The target is a hydrogenase maturation protease from Cytophagales.

Target sequence: MNTLKTNKTLMIGIGNYGRSDDALGWKFIDTFVSHDDLFDFEYRYQLQIEDADLISQYDHVIFVDASREQYRNGFSFHVCEPSPSSSFTTHELKPEMVLWLTWDLFGKKPKAHTMAISGKQWKLQHGLSRKAQENFNKAVTYFIAYINKLEHVPVS

Starting nanobody, numbered sequentially along the chain: QVQLVESGGGLVQAGGSLRLSCAASERTFSRYVMGWFRQAPGKEREFVAAIGWNPSLTDYADSVKGRFTISRDNNKNTISLQMNSLKPEDTAVYYCAALEPDDDEGGYDYSAHWGQGTQVTVSS

In silico complex, binder last:
Amino acid sequence: MNTLKTNKTLMIGIGNYGRSDDALGWKFIDTFVSHDDLFDFEYRYQLQIEDADLISQYDHVIFVDASREQYRNGFSFHVCEPSPSSSFTTHELKPEMVLWLTWDLFGKKPKAHTMAISGKQWKLQHGLSRKAQENFNKAVTYFIAYINKLEHVPVS
Amino acid sequence: QVQLVESGGGLVQAGGSLRLSCAASERTFSRYVMGWFRQAPGKEREFVAAIGWNPSLTDYADSVKGRFTISRDNNKNTISLQMNSLKPEDTAVYYCAALEPDDDEGGYDYSAHWGQGTQVTVSS
């Protein structure tokens, strides 16, 4: 058996293990990486223009990143729309801009979501703050429920 | 109405093992993410582990990762927590939980259903 079905959804974790709560995106990927029957996975320090090409090969992309925004429940899982309004000349590419480049350069418009997890500390230090760890576990549990709905429909 | 019944707590020496169980109705099992939380005296209730309908979808608190294993038996509608290499710091009342994420933005604080708890005491 030499041909395997390609996963339709890509998860991209954006982060840095060495900068406190900036590790949130990568730790989220770490939690799910053994489930490669559901998702393909990538780790990034920052999104790059080349990611538009990669993303064009999928039906759905989920960006996972730490956020300075303090969400009510510690995270937000939301639709990510393409947007060209970000400056193209900055060296920090946002998910919305990469999605727009995917459309502009490759003619593809995959569905997209962002899992944004609230962080508190960003200094050069290994390990999550206590609050970020709490937010992380809430986000992971939410995503397990999201997967439940994709794989299992409860008997009504 | 969600009903959760824990069992398996007790006294064990440091380095030892215990297995907790939690029984739930079939409807609860298929609807909720199931989990374990714990509360030591004078501390807030803290997350220990969670498991989805797909039993390979699990999460653990960093403090228990590699030592504790959550599992489920769909035929008996139970979840279990195998606790190995127990430390005095693991001493707490352990609660089974059925978690329904908030539809607005997720989270288990709004829809958690709790059992009565079972005491785990780890002696040094």

All structures and binding changes here are computed predictions, not measurements.

The first mutant takes binder glycine 52 to alanine, in CDR2, where the glycine grazes target Ile144 and Asn148. Predicted target binding is greatly diminished, so the starting design remains the template. No reliable pose emerges; probably even a methyl group crowds the target helix.

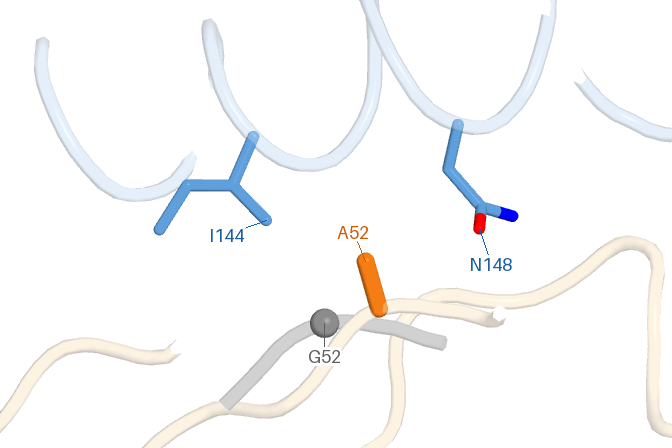
Glycine 52 to alanine, with the old residue gray, the new one orange, and target Ile144 and Asn148 blue. In every panel, a dashed line is a polar contact in that particular model; only those that persist from model to model count as bonds in the text.

Once glycine 52 to leucine is made at that same spot, the modelled interaction is severely undermined. The binder cannot be placed with confidence. Leucine could suit target Ile144 chemically, so space is the likelier problem.

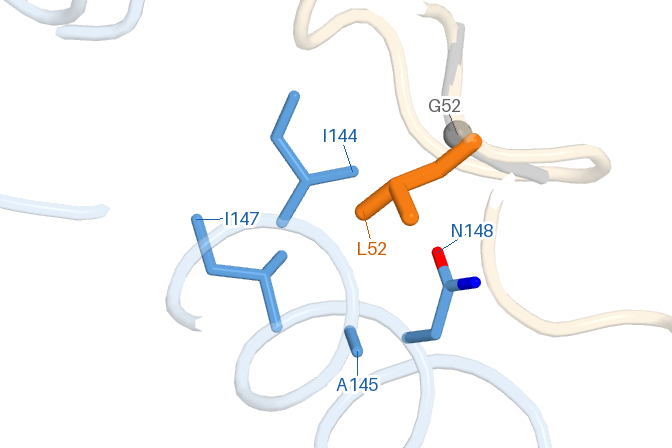
Glycine 52 to leucine, overlaid on the template's pose near target Ile144 and Asn148.

Binder Leu57, also in CDR2, rests against target Phe32, His35, Ile144 and Ile147. With leucine 57 to methionine, the predicted complex seems more loosely bound. Its geometry is uncertain, but a branched side chain may fill this largely hydrophobic patch better than a flexible, linear one.

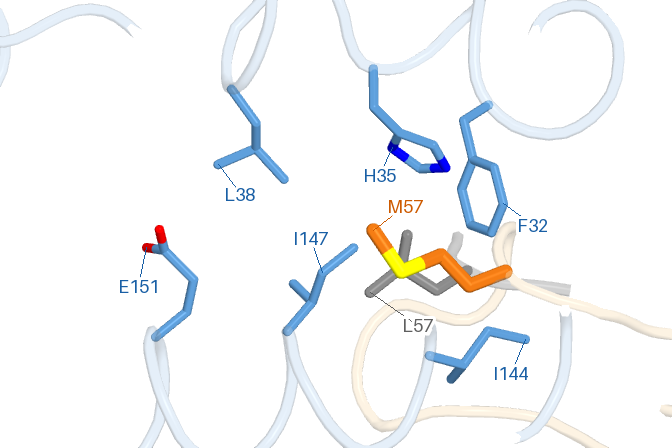
Leucine 57 to methionine among target Phe32, His35, Ile144 and Ile147.

Next is glycine 52 to glutamine, back beside target Ile144 and Asn148, and the result is predicted to bind far more loosely than the template. There is no dependable pose. A polar side chain apparently fits no better than a nonpolar one, which again suggests crowding.

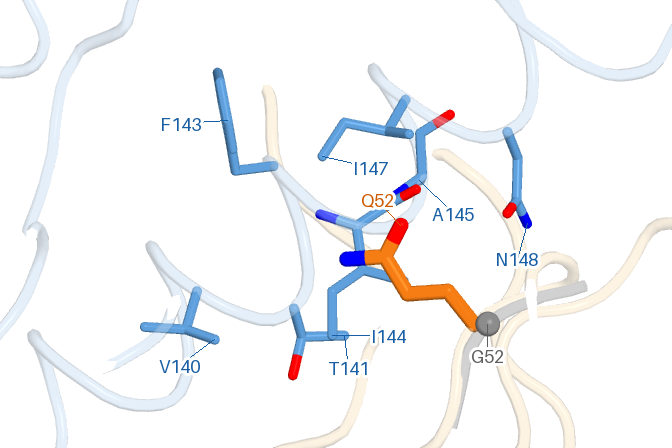
Glycine 52 to glutamine, overlaid on the template's pose near target Ile144 and Asn148.

This mutant combines aspartate 59 to arginine with aspartate 104 to glutamate. Binder Asp59 in CDR2 lies against target Val140, while Asp104 in CDR3 has no steady partner. Computed binding is sharply diminished, with no clear pose. Arginine's bulk and reversed charge could be responsible, but the two effects cannot be separated.

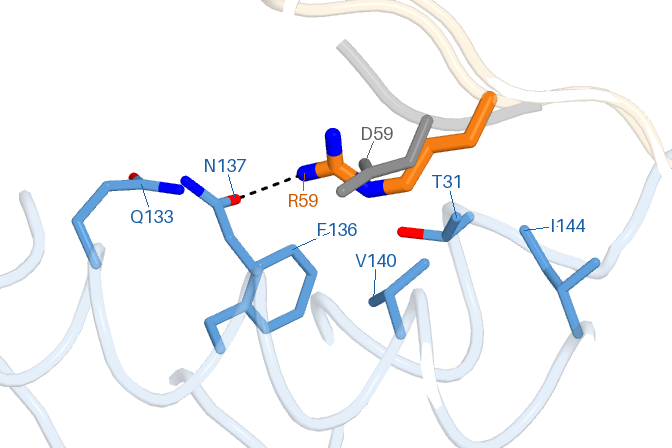
Aspartate 59 to arginine near target Gln133, Asn137 and Val140.

Binder Leu99 in CDR3 only brushes target Thr141. Once leucine 99 to serine is made, the predicted interaction is undermined and the pose becomes uncertain. So light a contact hardly explains the loss; perhaps leucine supports the loop's own shape.

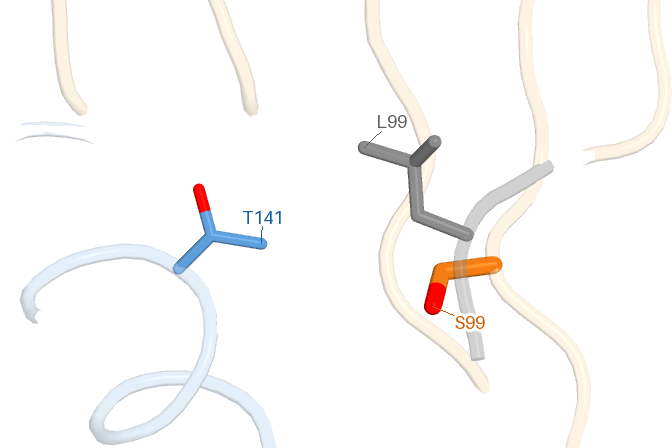
Leucine 99 to serine, overlaid on the template's pose beside target Thr141.

Further along CDR3, Gly107 skims target Phe75 and Tyr108 makes no lasting contact. With glycine 107 to aspartate and tyrosine 108 to arginine, the modelled complex seems more loosely bound. No trustworthy pose is available, so lost flexibility, the missing ring and the added charges all remain possible causes.

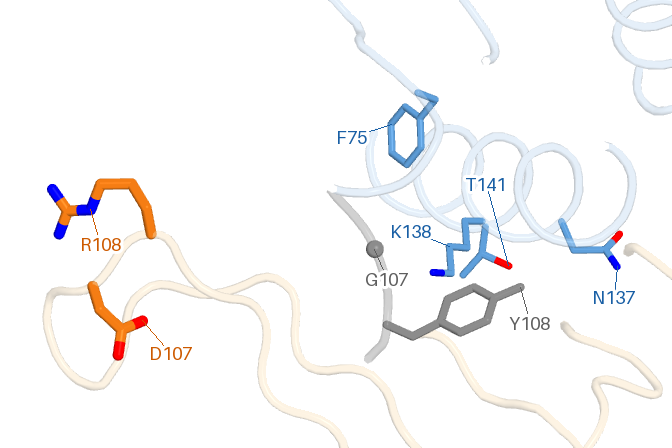
Glycine 107 to aspartate and tyrosine 108 to arginine, overlaid near target Phe75 and Lys138.

Aspartate 109 to arginine changes a CDR3 residue with no steady target contact, and gives a binder expected to be looser than the template. The new arginine sits close to target Arg72, so repulsion between the positive charges is a likely reason.

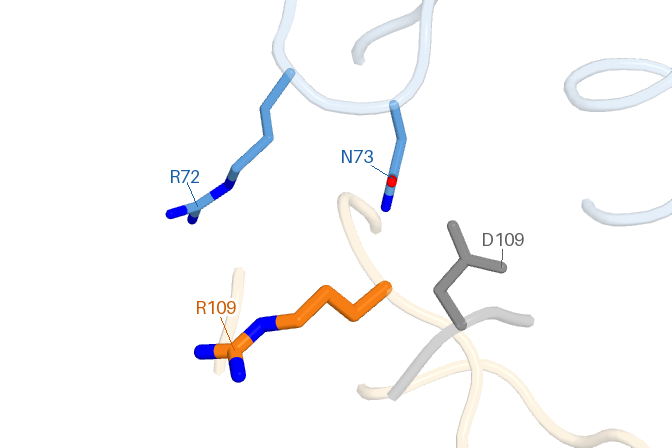
Aspartate 109 to arginine near target Arg72 and Asn73.

In CDR1, the next mutant pairs serine 30 to leucine with valine 33 to glutamine. Ser30 just reaches target His152, and Val33 sits on target Ile144 and Ala145. Predicted binding falls steeply, leaving no convincing pose. A polar amide may suit that nonpolar surface poorly, though the leucine could also contribute.

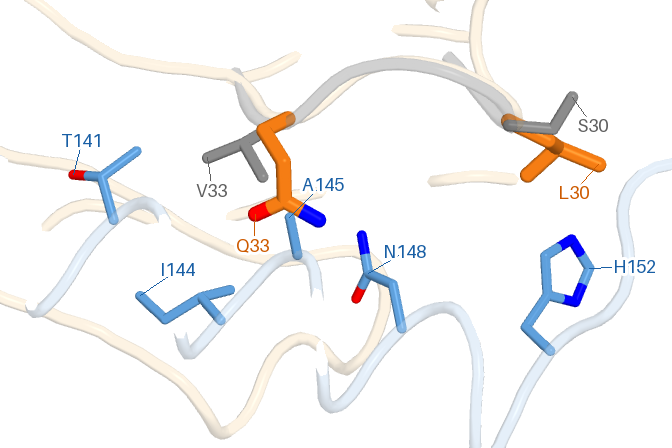
Serine 30 to leucine and valine 33 to glutamine, overlaid near target Ile144, Ala145 and His152.

Binder Pro101 in CDR3 leans on target Tyr142 and Ala145. Once proline 101 to valine is made, the computed interaction is strengthened, and this mutant becomes the template. Val101 packs against Ala145 alone, so its contacts do not explain the gain. Valine may free the backbone from proline's constraint while keeping a compact hydrophobic side chain.

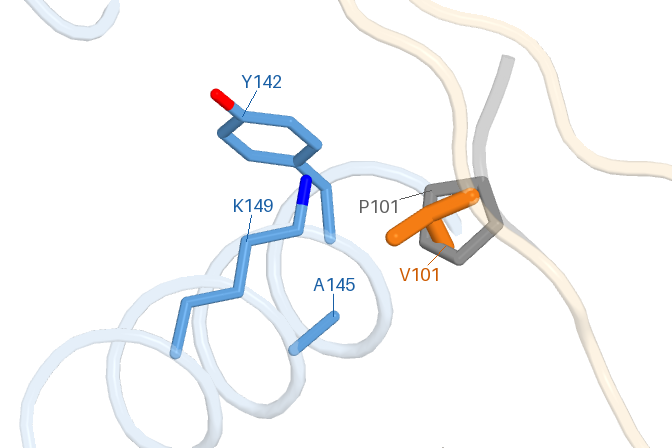
Proline 101 to valine beside target Tyr142, Ala145 and Lys149.

The neighbouring binder residue, Asp102, has no consistent target contact. With aspartate 102 to proline, the predicted complex seems more loosely bound than the new template. Pro102 does gain a backbone hydrogen bond to target Lys149, but stiffening the loop or removing a negative charge near that lysine may cost more.

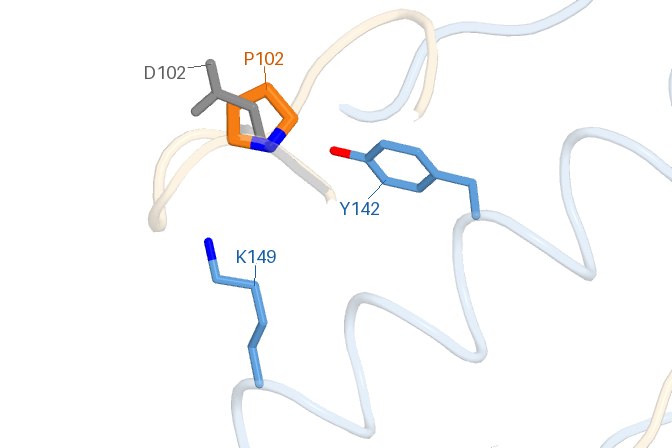
Aspartate 102 to proline near target Tyr142 and Lys149.

Aspartate 59 to glutamate and leucine 99 to valine are evaluated together, altering the contact with target Val140 and the faint one with Thr141. The result is predicted to be a far looser binder, with an unresolved pose. Both mutations keep their chemical class, which suggests that length or shape matters at one or both positions.

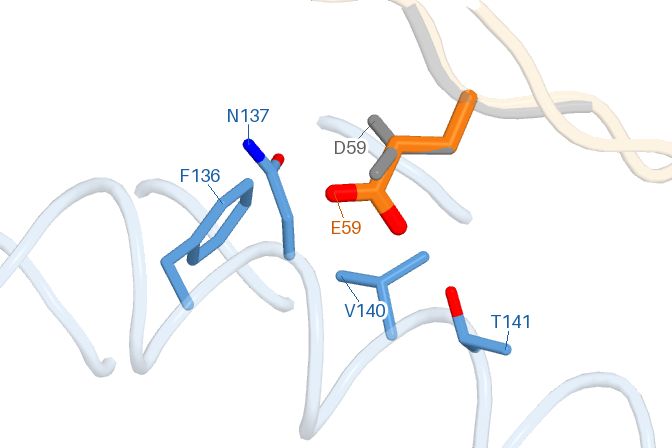
Aspartate 59 to glutamate, overlaid on the template's pose near target Asn137 and Val140.

In the current template, binder Tyr108 lies against target Phe75 and Tyr142 and has a backbone hydrogen bond to Asn73. The mutant is tyrosine 108 to valine; predicted binding is roughly preserved, and the template stays. Val108 retains only the Tyr142 contact, so the ring seems dispensable in this setting.

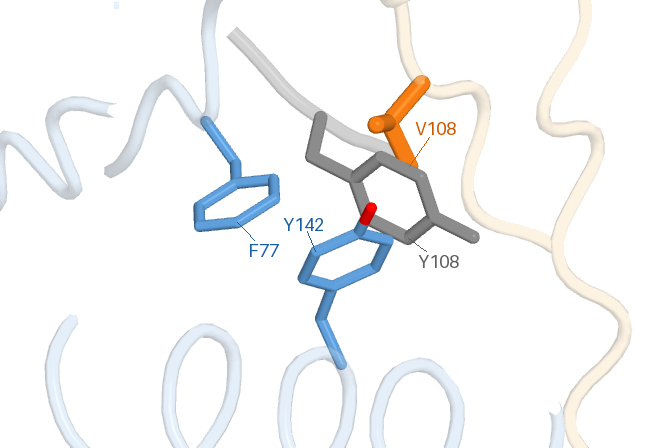
Tyrosine 108 to valine near target Phe77 and Tyr142.

Also in CDR3, Tyr110 lightly touches target Lys138 and Thr141, while Ala112 has no steady partner. Once tyrosine 110 to leucine and alanine 112 to lysine are made, the modelled interaction is strengthened, and both join the template. Leu110 settles against target Thr141 and Tyr142, whereas Lys112 finds no regular contact. New backbone hydrogen bonds link binder Ser30 and Arg31 to target Asn148, and binder Gly107 to target Tyr142, while the one from binder Tyr108 to target Asn73 disappears. Leucine plausibly lets the binder sit closer to the helix, but neither mutation is tested alone.

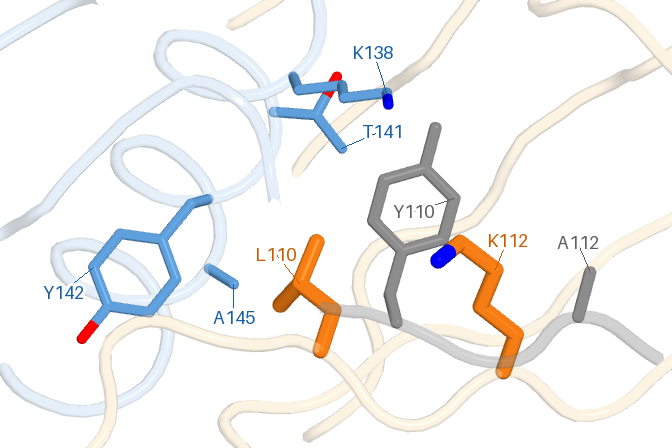
Tyrosine 110 to leucine and alanine 112 to lysine, with target Lys138, Thr141 and Tyr142.

Binder Ser30 now hydrogen bonds to target Asn148 and His152, and binder Leu57 still covers the patch around target Phe32. With serine 30 to tyrosine and leucine 57 to alanine, the predicted complex seems far more loosely bound. The pose changes: Tyr30 has no stable partner, and Ala57 meets target Trp100, Trp103 and Asp104. Losing a hydrophobic anchor, adding a bulky ring, or both may dislodge the binder.

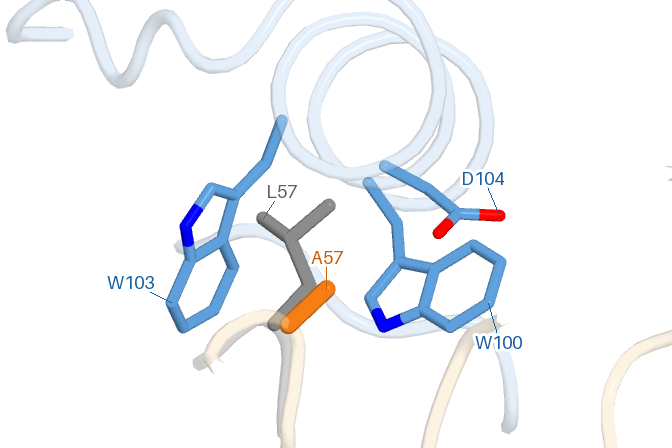
Leucine 57 to alanine in the mutant's pose, near target Trp100, Trp103 and Asp104.

Next come isoleucine 51 to leucine and tyrosine 108 to alanine. Binder Ile51 in CDR2 grazes target Ile144, and binder Tyr108 now spans target Phe75, Ser76, Phe77 and Tyr142. This binder is expected to be looser than the template. Leu51 has no steady contact; Ala108 keeps Phe75 and Ser76 and regains the Asn73 bond, but loses Phe77 and Tyr142. Among other shifts, the salt bridge from binder Asp103 to target Lys149 goes. Alanine may be too small where valine sufficed, though Leu51 could share the blame.

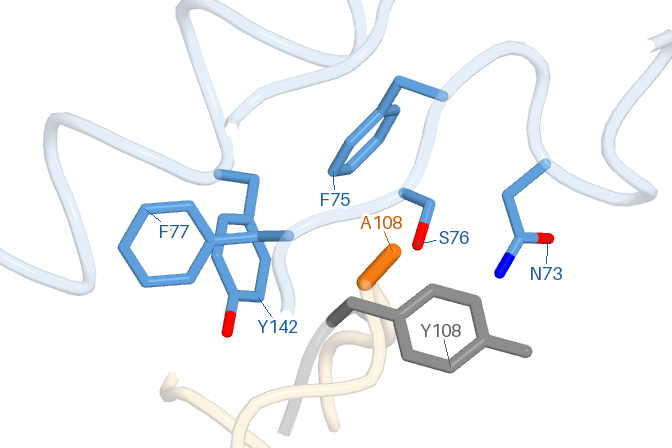
Tyrosine 108 to alanine near target Asn73, Phe75, Phe77 and Tyr142.

The mutant glycine 106 to aspartate alters a CDR3 residue that skims target Phe77. Computed binding is about preserved, and the template is unchanged. Asp106 only just reaches target Arg72, and binder Tyr108 picks up target His78. The opposite charges are probably too loosely paired to add much.

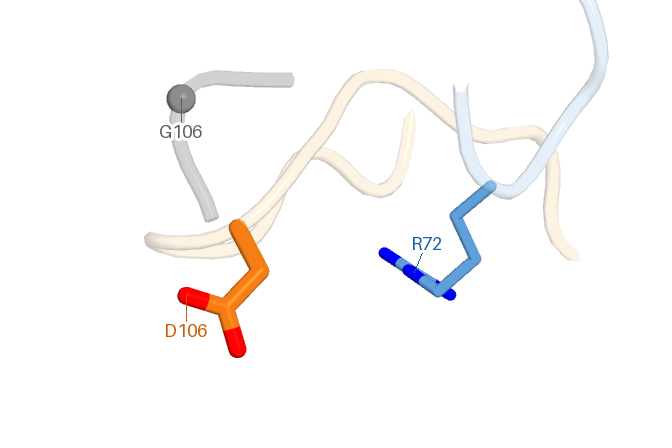
Glycine 106 to aspartate beside target Arg72.

Binder Gly52 still grazes target Ile144 and Asn148. Once glycine 52 to alanine is made in this template, the predicted interaction is severely undermined. Alanine touches the same residues lightly, but contacts shift elsewhere. Binder Ser30, Phe47 and Val101 lose their links to target Asn148, Asn137 and Lys149 respectively, while binder Val33 gains target Asn148 and Val101 gains target Tyr146. The methyl group may nudge the whole binder out of position.

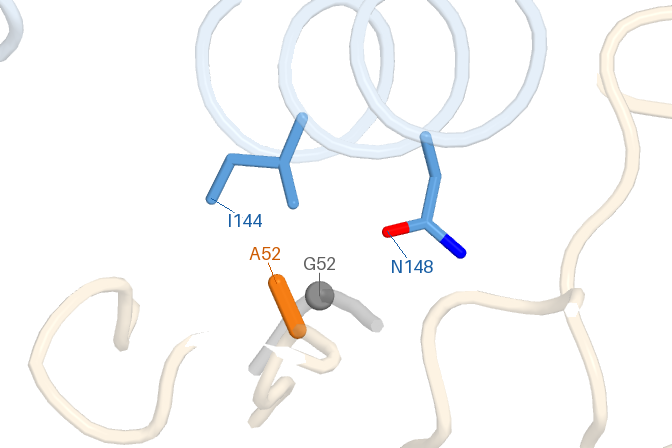
Glycine 52 to alanine beside target Ile144 and Asn148.

The best design carries proline 101 to valine, tyrosine 110 to leucine and alanine 112 to lysine. It is predicted to bind far better than the starting nanobody, with moderate confidence in the modelled interface.

Final sequence: QVQLVESGGGLVQAGGSLRLSCAASERTFSRYVMGWFRQAPGKEREFVAAIGWNPSLTDYADSVKGRFTISRDNNKNTISLQMNSLKPEDTAVYYCAALEVDDDEGGYDLSKHWGQGTQVTVSS

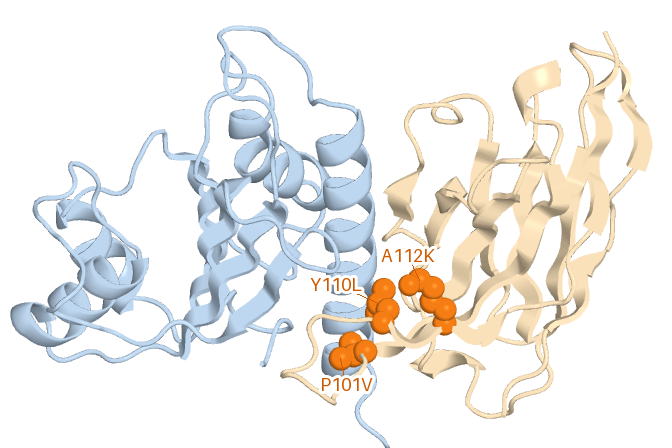
The final complex, with the target pale blue, the binder pale orange and the mutated side chains as orange spheres.

Against this target, the predictions favor compact hydrophobic side chains along the helix running from Asn137 to Lys149. Binder Val33 covers target Ile144 and Ala145, and binder Leu57 fills the patch of target Phe32, His35, Ile144 and Ile147. Binder Val101 and Leu110 both meet target Tyr142, although Leu110 is only tested alongside Lys112. Binder position 108 appears to accept tyrosine or valine, and position 52 is best left as glycine.

Polar contacts surround that core in the model. Binder Ser30, Arg31 and Trp53 make backbone hydrogen bonds to target Asn148, while binder Asp103 and Asp109 form salt bridges with target Lys149 and Arg72. On the binder, the predictions argue against a side chain at 52, methionine at 57, serine at 99, proline at 102 and arginine at 109. They also favor keeping Ser30, Val33 and Asp59, though that evidence comes only from paired mutations.